Lining Up Two Helices Against a Helical Groove: Replacements in a Minibinder for a Hemerythrin-like Protein

How can a small protein hold a surface that is greasy in the middle and charged around the edges? A binder needs hydrophobic side chains that fill the middle, and polar ones that find partners at the rim instead of being buried without them. The target is a hemerythrin-like domain-containing protein from Magnetospirillum, and the binder is a minibinder of 63 residues. Nobody has measured these affinities: the structures and the outcomes below are all computed predictions.

Target sequence: MDGLNVGVAALDEAHRDMFYLMGDLSEAVHAKSVRAALAMARDFVAKVEGHFDVEGEMMTRLGFPGAAVHQAKHAATRDKVIDLERALSDENLGLASSILGELESVYFRELLNEDMILANYSSAQAS
Starting binder sequence: MLSKEEKKMIRARYIEILPLLEEYLARKIARLDDNDNSGEVIEELEKRIAKAKELIKKLSESQ

Here is the predicted structure of the unmutated complex.
């Protein structure tokens, strides 16, 4: 089960990277540092896509029965991250702040919960 | 029904995540002022932290 060993450290490292970048982005938007926020948003897009790609590969290898629902949530999150970058590119800090708040709420409520479900499924298959 | 090993893994994951949530919350609180509308995110973070602590406790009691 190579690449399916999602021990606590490995899975949490991806979440840690996203937490730090999302937090830095929130501070940059609050400080009205548009150029810094835009650079951070571009990094955030890349981090989110990379994380989703890894999870997509894992779901495919496992035949994860919740894959369709999980991927739909990925697509919605990707759309919001793209909208965040666009809002910052337009220097629309009000819209950017609103979109970022939505991303934060979704991330804490649903993404972590969905990743935990996938990790539990992966562990059961390895047994 | 979760095996003993599955419970141990789930507990370890929440123990790893909990300090990340607490650090994020602390950063949000440190920047809270009249121009900050982070209250909803703070409430959600507090809710997630409380749930993580409760789950860790429950899974530890199963030992």
């Amino acid at each position: 089960m190579d690449g399916l060993n999602v021990g606590v450290a490995a899975l949490d490292e991806a979440h840690r990277d996203m937490f730090y970048l999302m937090g830095d982005l929130s501070e940059a938007v609050h400080a009205k540092s548009v150029r810094a926020a835009l650079a951070m948003a571009r990094d955030f897009v890349a981090k989110v896509e990379g994380h989703f790609d890894v999870e997509g590969e894992m779901m495919t290898r496992l035949g994860f029965p919740g894959a369709a629902v999980h991927q739909a949530k990925h697509a919605a999150t990707r759309d919001k991250v793209i909208d965040l970058e666009r809002a910052l590119s337009d220097e629309n800090l009000g819209l950017a702040s609103s979109i970022l708040g939505e991303l934060e709420s979704v991330y804490f409520r649903e993404l972590l919960n969905e990743d935990m479900i996938l990790a539990n499924y992966s562990s059961a298959q390895a047994s | 029904m979760l095996s003993k090993e599955e419970k141990k893994m789930i507990r370890a994951r929440y123990i790893e995540i909990l300090p990340l949530l607490e650090e994020y919350l602390a950063r949000k609180i440190a920047r809270l002022d009249d121009n900050d509308n982070s209250g909803e995110v703070i409430e959600e973070l507090e809710k997630r932290i409380a749930k993580a602590k409760e789950l860790i406790k429950k899974l530890s009691e199963s030992q």

On the target, Phe19, Phe108, Leu112 and Met116 form much of the greasy center. Asp12, Arg16, Glu27, Glu104 and Arg109 bring charge, while Asn120, Ser123 and Ala124 lie toward one end. The binder lays two helices here, joined by a loop. Helix 1 supplies most of the contacts, and helix 2 adds Val41, Glu44, Leu45 and Arg48. Each candidate below carries one replacement in the incumbent, the best design so far.

What does Lys28 to Glu do in helix 1 of the starting design? It is disfavored by the calculation. The binder's Lys28 hydrogen-bonds to target Ser26 and forms a salt bridge with Glu104. With Glu28 the model finds no dependable placement for the binder, so no new contacts can be read. Putting a negative charge near Glu104 probably replaces attraction with repulsion. The starting design remains the incumbent.

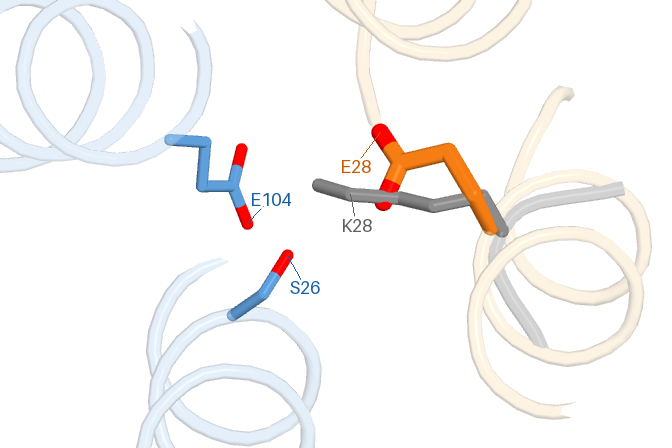
Lys28 to Glu, laid onto the earlier design's pose, with the old side chain gray, the new one orange and target residues Ser26 and Glu104 blue. Dashes in these pictures mark polar contacts in a single prediction; some don't hold up in repeat predictions, and the text doesn't count them.

What if the same position loses its side chain altogether, Lys28 to Gly? This is strongly disfavored by the calculation. The partners at stake are again the target's Ser26 and Glu104, and again no trustworthy pose emerges. Glycine offers neither charge nor reach, and it also tends to loosen a helix, which may be why it fares so poorly. The incumbent is unchanged.

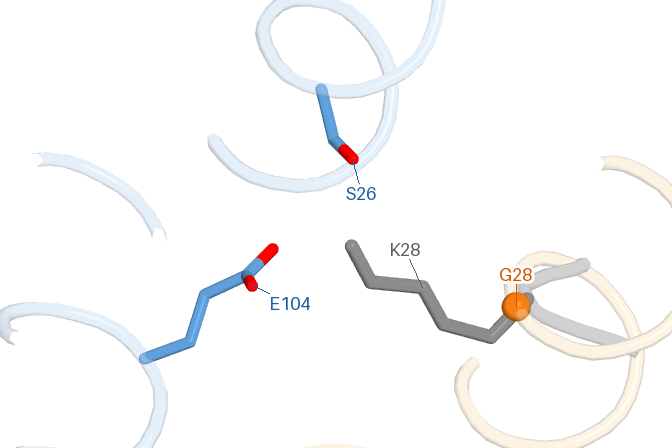
Lys28 to Gly, laid onto the earlier design's pose, near target residues Ser26 and Glu104.

Does the shape of an aliphatic side chain matter in helix 2, as tested by Leu45 to Ile? The calculation is indifferent, ranking the candidate about level with the incumbent. The binder's Leu45 rests against target Phe108, and Ile45 does the same. The two side chains are equally greasy and similar in size, which likely explains the tie. Leu45 stays.

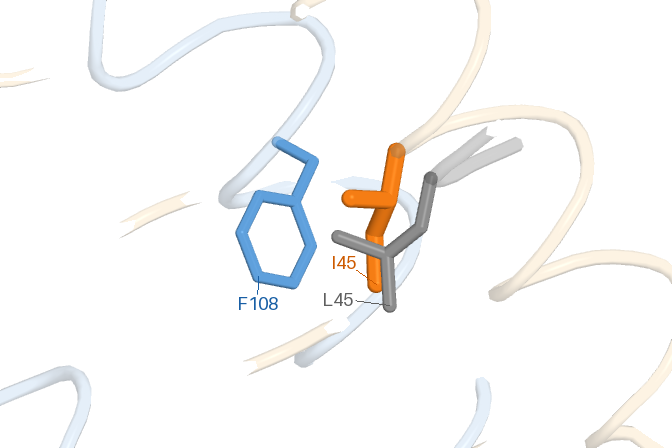
Leu45 to Ile beside target residue Phe108.

How does the loop between the helices respond to Asp33 to Leu? The replacement is strongly disfavored by the calculation. Yet the binder's Asp33 makes only a glancing contact with target His30, and the candidate yields no reliable pose. The contacts do not explain so large a drop. Asp33 is kept.

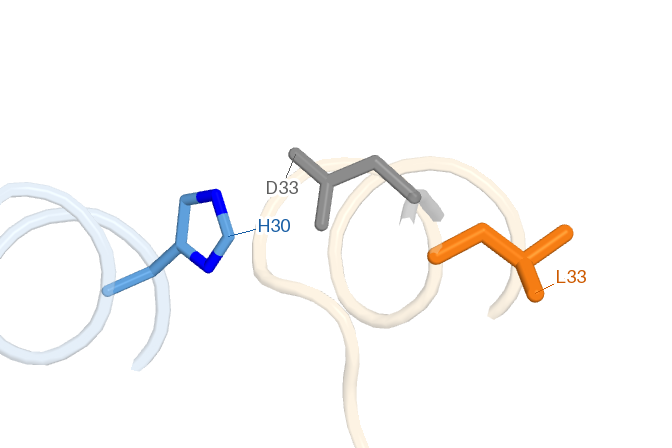
Asp33 to Leu, laid onto the earlier design's pose, near target residue His30.

What happens when position 45 is trimmed, Leu45 to Ala? The candidate is strongly disfavored by the calculation. Leu45 covers target Phe108; with Ala45 the predicted placement is no longer dependable. Alanine is still hydrophobic but much smaller, so the likely loss is bulk against the aromatic ring, which isoleucine preserved. The starting design carries on as the incumbent.

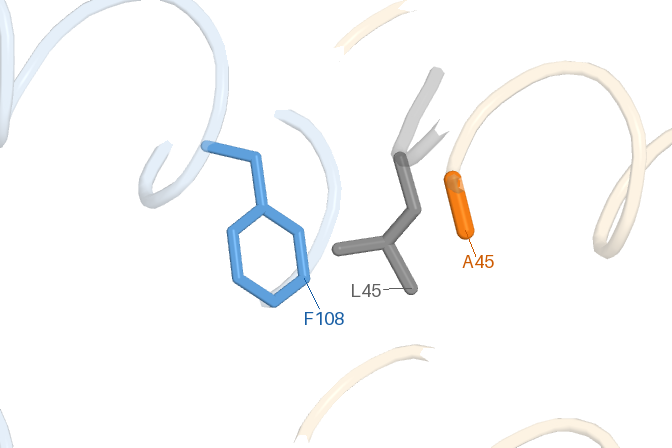
Leu45 to Ala, laid onto the earlier design's pose, near target residue Phe108.

What does Glu6 to Gln change near the start of helix 1? It is favored by the calculation and becomes the new incumbent. The binder's Glu6 hardly meets target Ser123, whereas the Gln6 side chain hydrogen-bonds to the backbone of Ala124 and lies against that residue. Elsewhere, the binder's Arg13 gains hydrogen bonds to Asn120 and Ser123, and Val41 reaches Phe108. A neutral, polar side chain seems to suit this end of the site better than a charged one.

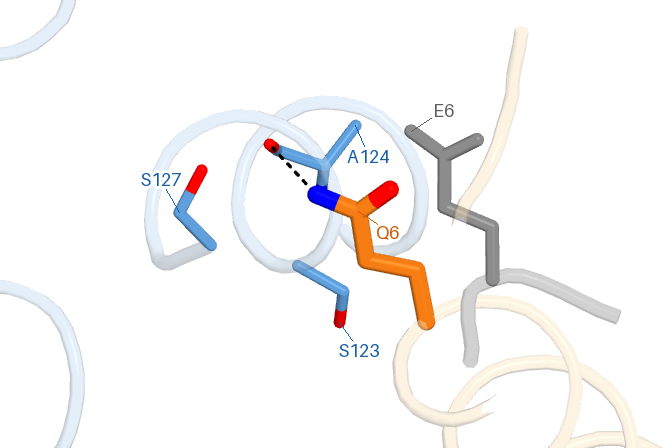
Glu6 to Gln near target residues Ser123, Ala124 and Ser127.

With Gln6 in place, can Ile10 to Leu improve the middle of helix 1? It is disfavored by the calculation. Ile10 packs against target Asn120; Leu10 does too, and its backbone adds a hydrogen bond there. Meanwhile Gln6 loses its bond to the Ala124 backbone, and Arg13 loses its contact with Met116 and its hydrogen bond to Asn120. The altered side-chain shape may disturb these neighbors. The Gln6 design remains the incumbent.

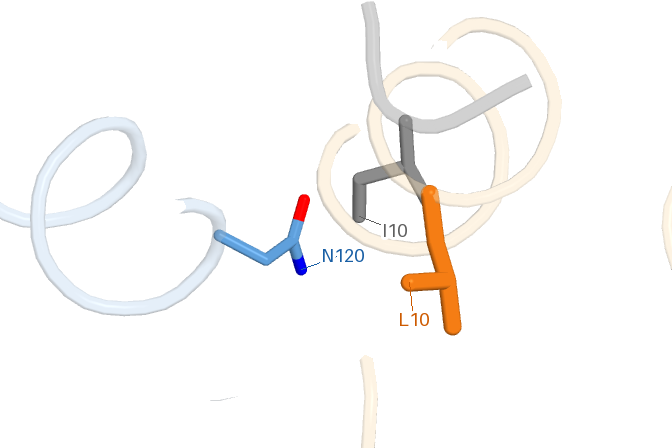
Ile10 to Leu beside target residue Asn120.

What if a large aromatic enters the center, Ile17 to Trp? The replacement is strongly favored by the calculation, and the incumbent now carries both Gln6 and Trp17. The binder's Ile17 touches target Phe19, Leu112 and Met116; Trp17 keeps all three and adds His15 and Arg16. Nearby, Leu20 gives up its contact with Arg16 and Leu21 its contact with Phe19, while Arg48 gains a hydrogen bond to Asn113. The broad aromatic surface probably covers more of this greasy patch than isoleucine can.

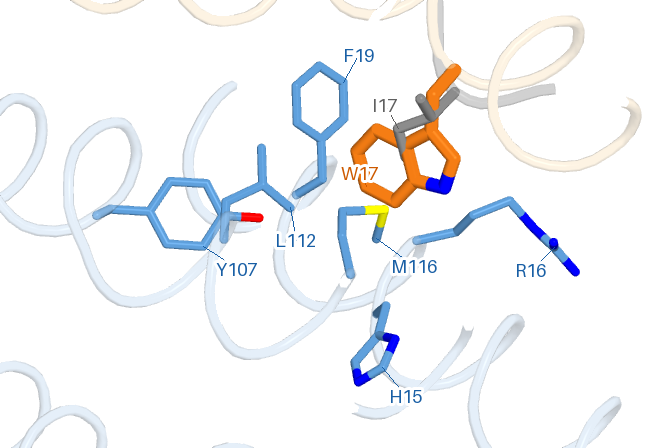
Ile17 to Trp among target residues His15, Arg16, Phe19, Tyr107, Leu112 and Met116.

Could position 10 use a polar side chain instead, Ile10 to Asn? This is strongly disfavored by the calculation. Ile10 packs on target Asn120, while Asn10 hydrogen-bonds to it and touches Met116. At the same time Gln6 leaves Ala124 and Ser127 and bonds to the Asn120 backbone instead. One new hydrogen bond apparently does not repay the loss of a greasy side chain. Ile10 stays.

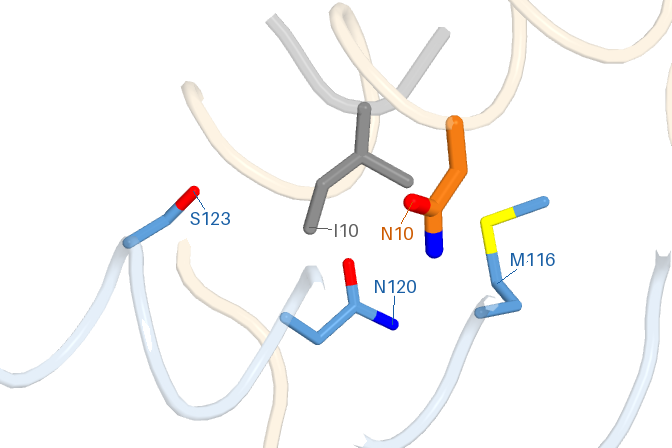
Ile10 to Asn near target residues Met116, Asn120 and Ser123.

Does the loop gain from a ring, Asn37 to His? The calculation shows no real preference. The binder's Asn37 has no steady partner on the target, whereas His37 settles against Gly101 and Glu102, and Glu44 adds contact with Phe108. Extra contact at this edge seems to be worth little. The incumbent keeps Asn37.

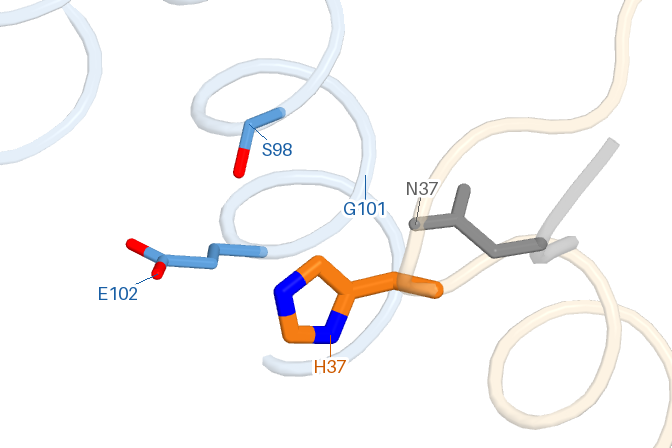
Asn37 to His, with the old binder laid onto the new pose, near target residues Ser98, Gly101 and Glu102.

What follows from Arg48 to Gln in helix 2? It is strongly disfavored by the calculation. The Arg48 side chain hydrogen-bonds to the Phe108 backbone and to Asn113 on the target, and packs on both residues. Gln48 only packs, on Phe108 and Arg109; the whole pose shifts, and Gln6 loses its contacts with Ala124 and Ser127. The shorter glutamine probably cannot replace arginine's hydrogen bonds. Arg48 remains.

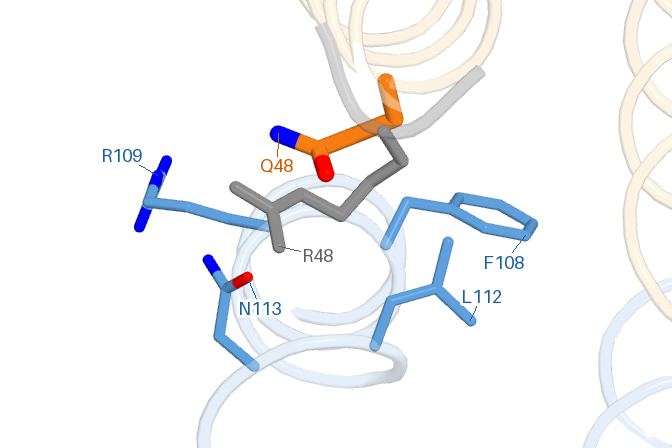
Arg48 to Gln near target residues Phe108, Arg109, Leu112 and Asn113.

Is there room for a larger side chain at Leu21 to Phe? The candidate is strongly disfavored by the calculation. Leu21 packs on target Phe108, and Phe21 touches Phe19, Phe108 and Leu112. Despite that local gain the pose shifts: Gln6 loses its bond to the Ala124 backbone and Arg13 its contact with Met116. The bulkier ring may fit only by displacing the helix. Leu21 is retained.

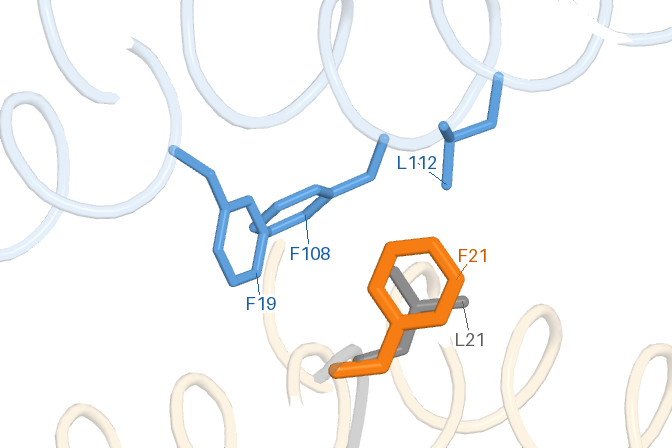
Leu21 to Phe near target residues Phe19, Phe108 and Leu112.

How much rests on the charge in Arg13 to Gln? The replacement is strongly disfavored by the calculation. The binder's Arg13 forms a salt bridge with target Asp12, hydrogen-bonds to Asn120, Ser123 and the Ala119 backbone, and packs on Met116 and Ala119. Gln13 just grazes Asp12, the pose shifts, and Gln6 loses its partners. A shorter, neutral side chain cannot offer the same charge pairing or reach. The incumbent stands.

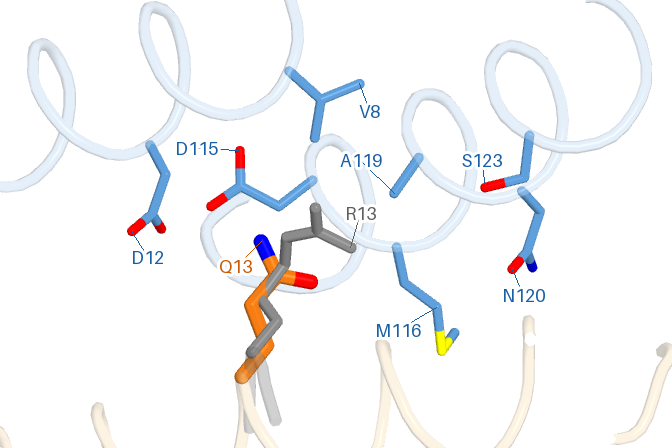
Arg13 to Gln near target residues Val8, Asp12, Asp115, Met116, Ala119, Asn120 and Ser123.

Can another ring-bearing polar residue serve in helix 2, Arg48 to His? The calculation rates it about equal to the incumbent. His48 keeps the side-chain hydrogen bond to the target's Phe108 backbone and the packing on Phe108 and Asn113, adds Leu112, and loses the hydrogen bond to Asn113. Keeping the backbone hydrogen bond, which glutamine lost, may be what matters here. Arg48 is kept.

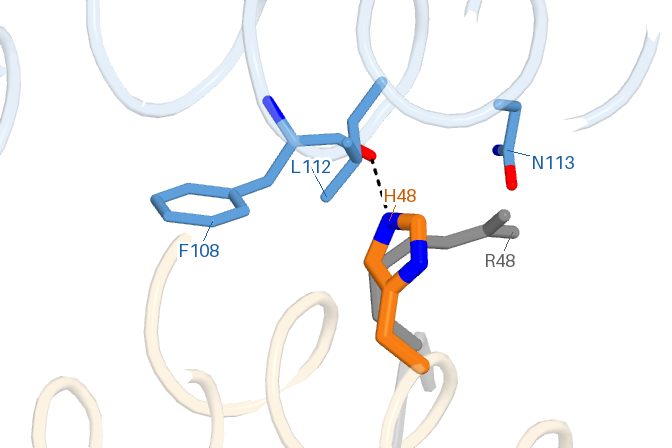
Arg48 to His near target residues Phe108, Leu112 and Asn113.

Does helix 2 need the negative charge removed by Glu44 to Gln? The calculation neither favors nor disfavors the candidate. Glu44 packs on target Arg109 and forms a salt bridge with it; Gln44 gives up the salt bridge but still packs there, and on Phe108 as well. The retained packing may offset the lost charge pairing. Glu44 stays in the incumbent.

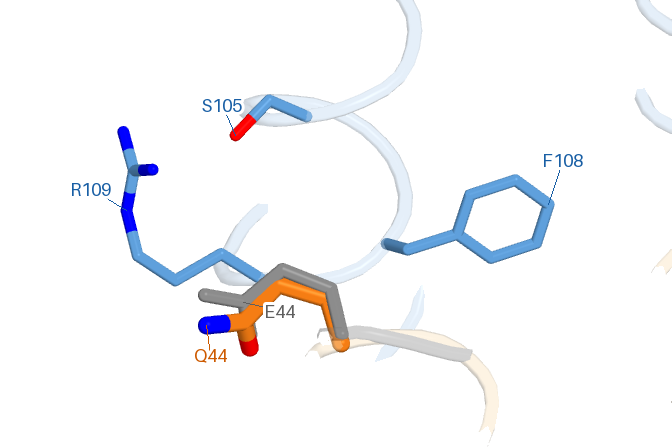
Glu44 to Gln near target residues Ser105, Phe108 and Arg109.

And in helix 1, what does Glu16 to Val cost? Very little, as the calculation places it level with the incumbent. The binder's Glu16 has a salt bridge with target Arg16, and Val16 scarcely meets that residue. Leu20 now packs on Arg16, though Glu44 loses its salt bridge with Arg109. The Glu16 charge pair appears dispensable in the prediction. No change is carried forward.

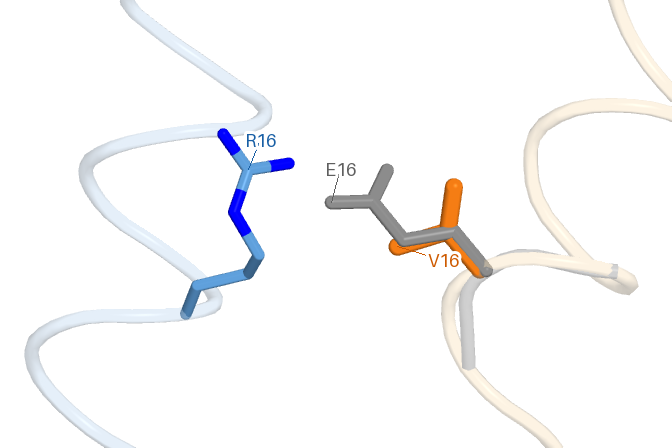
Glu16 to Val near target residue Arg16.

Will a smaller polar side chain do at Gln6 to Thr? The calculation sees little difference. Gln6 hydrogen-bonds to the Ala124 backbone on the target and packs on Ala124 and Ser127; Thr6 still packs on Ala124 and hydrogen-bonds to Ser127. Both are neutral and polar, which may be enough here. Gln6 remains.

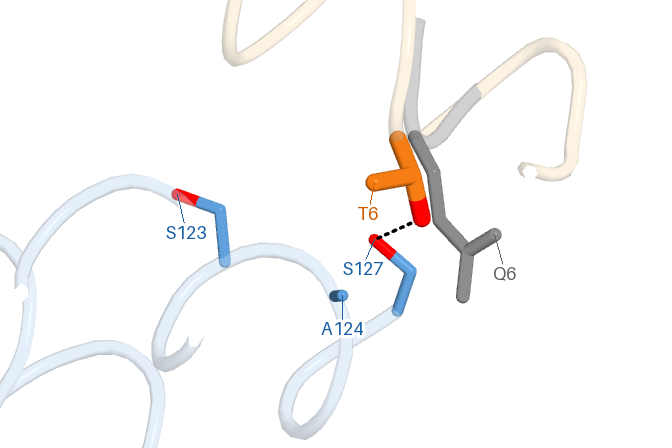
Gln6 to Thr near target residues Ser123, Ala124 and Ser127.

What does Glu5 to Ser do next door? Again the calculation registers no clear change. Glu5 has no steady partner on the target, and Ser5 only brushes Ser127. A side chain with so little contact probably has little to lose. The incumbent keeps Glu5.

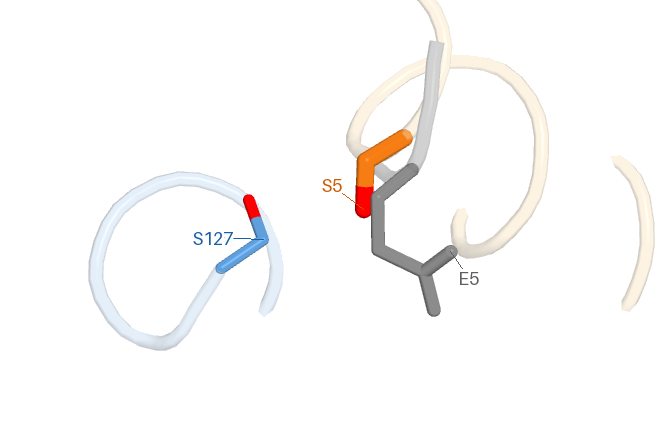
Glu5 to Ser near target residue Ser127.

The overall best is therefore the design carrying Gln6 and Trp17, strongly favored over the starting design by the calculation.

Final binder sequence: MLSKEQKKMIRARYIEWLPLLEEYLARKIARLDDNDNSGEVIEELEKRIAKAKELIKKLSESQ

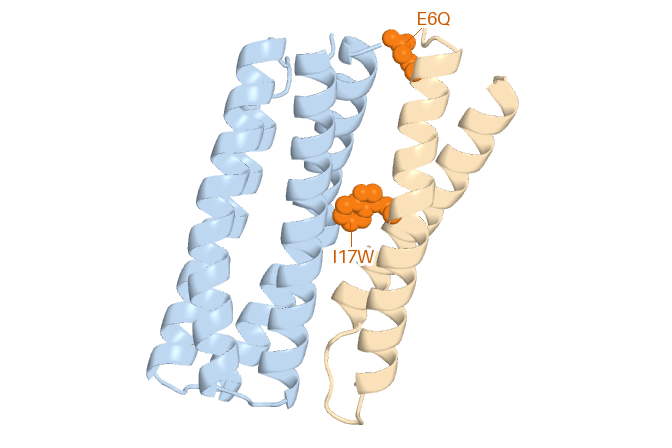
The whole final complex, with the target pale blue, the binder pale orange and the side chains that differ from the start as orange spheres.

What does this target want from a binder? The predictions favor a broad aromatic at position 17, spread over target Phe19, Leu112 and Met116 and reaching His15 and Arg16. They favor a full-sized aliphatic at position 45 against Phe108, where leucine and isoleucine serve alike but alanine does not. Position 21 prefers leucine to the bulkier phenylalanine, and position 10 prefers isoleucine to both leucine and asparagine.

Around this core, the predictions favor arginine at position 13, facing Asp12 and the polar residues beyond it, and lysine at position 28, facing Glu104. Position 48 calls for a side chain that can hydrogen-bond to the Phe108 backbone, as arginine and histidine do in these models. Position 6 suits a neutral polar residue, either glutamine or threonine, near Ala124 and Ser127.

The things to avoid are a negative charge or a glycine at position 28, a trimmed side chain at position 45, and a neutral glutamine in place of either arginine. Leucine at loop position 33 is also best avoided, though the contacts do not say why. Positions 5, 16, 37 and 44 tolerated the single replacements tried, so they look like places with some freedom. Added contacts alone are a poor guide: Phe21 touched more of the target than Leu21, yet the calculation disfavored it.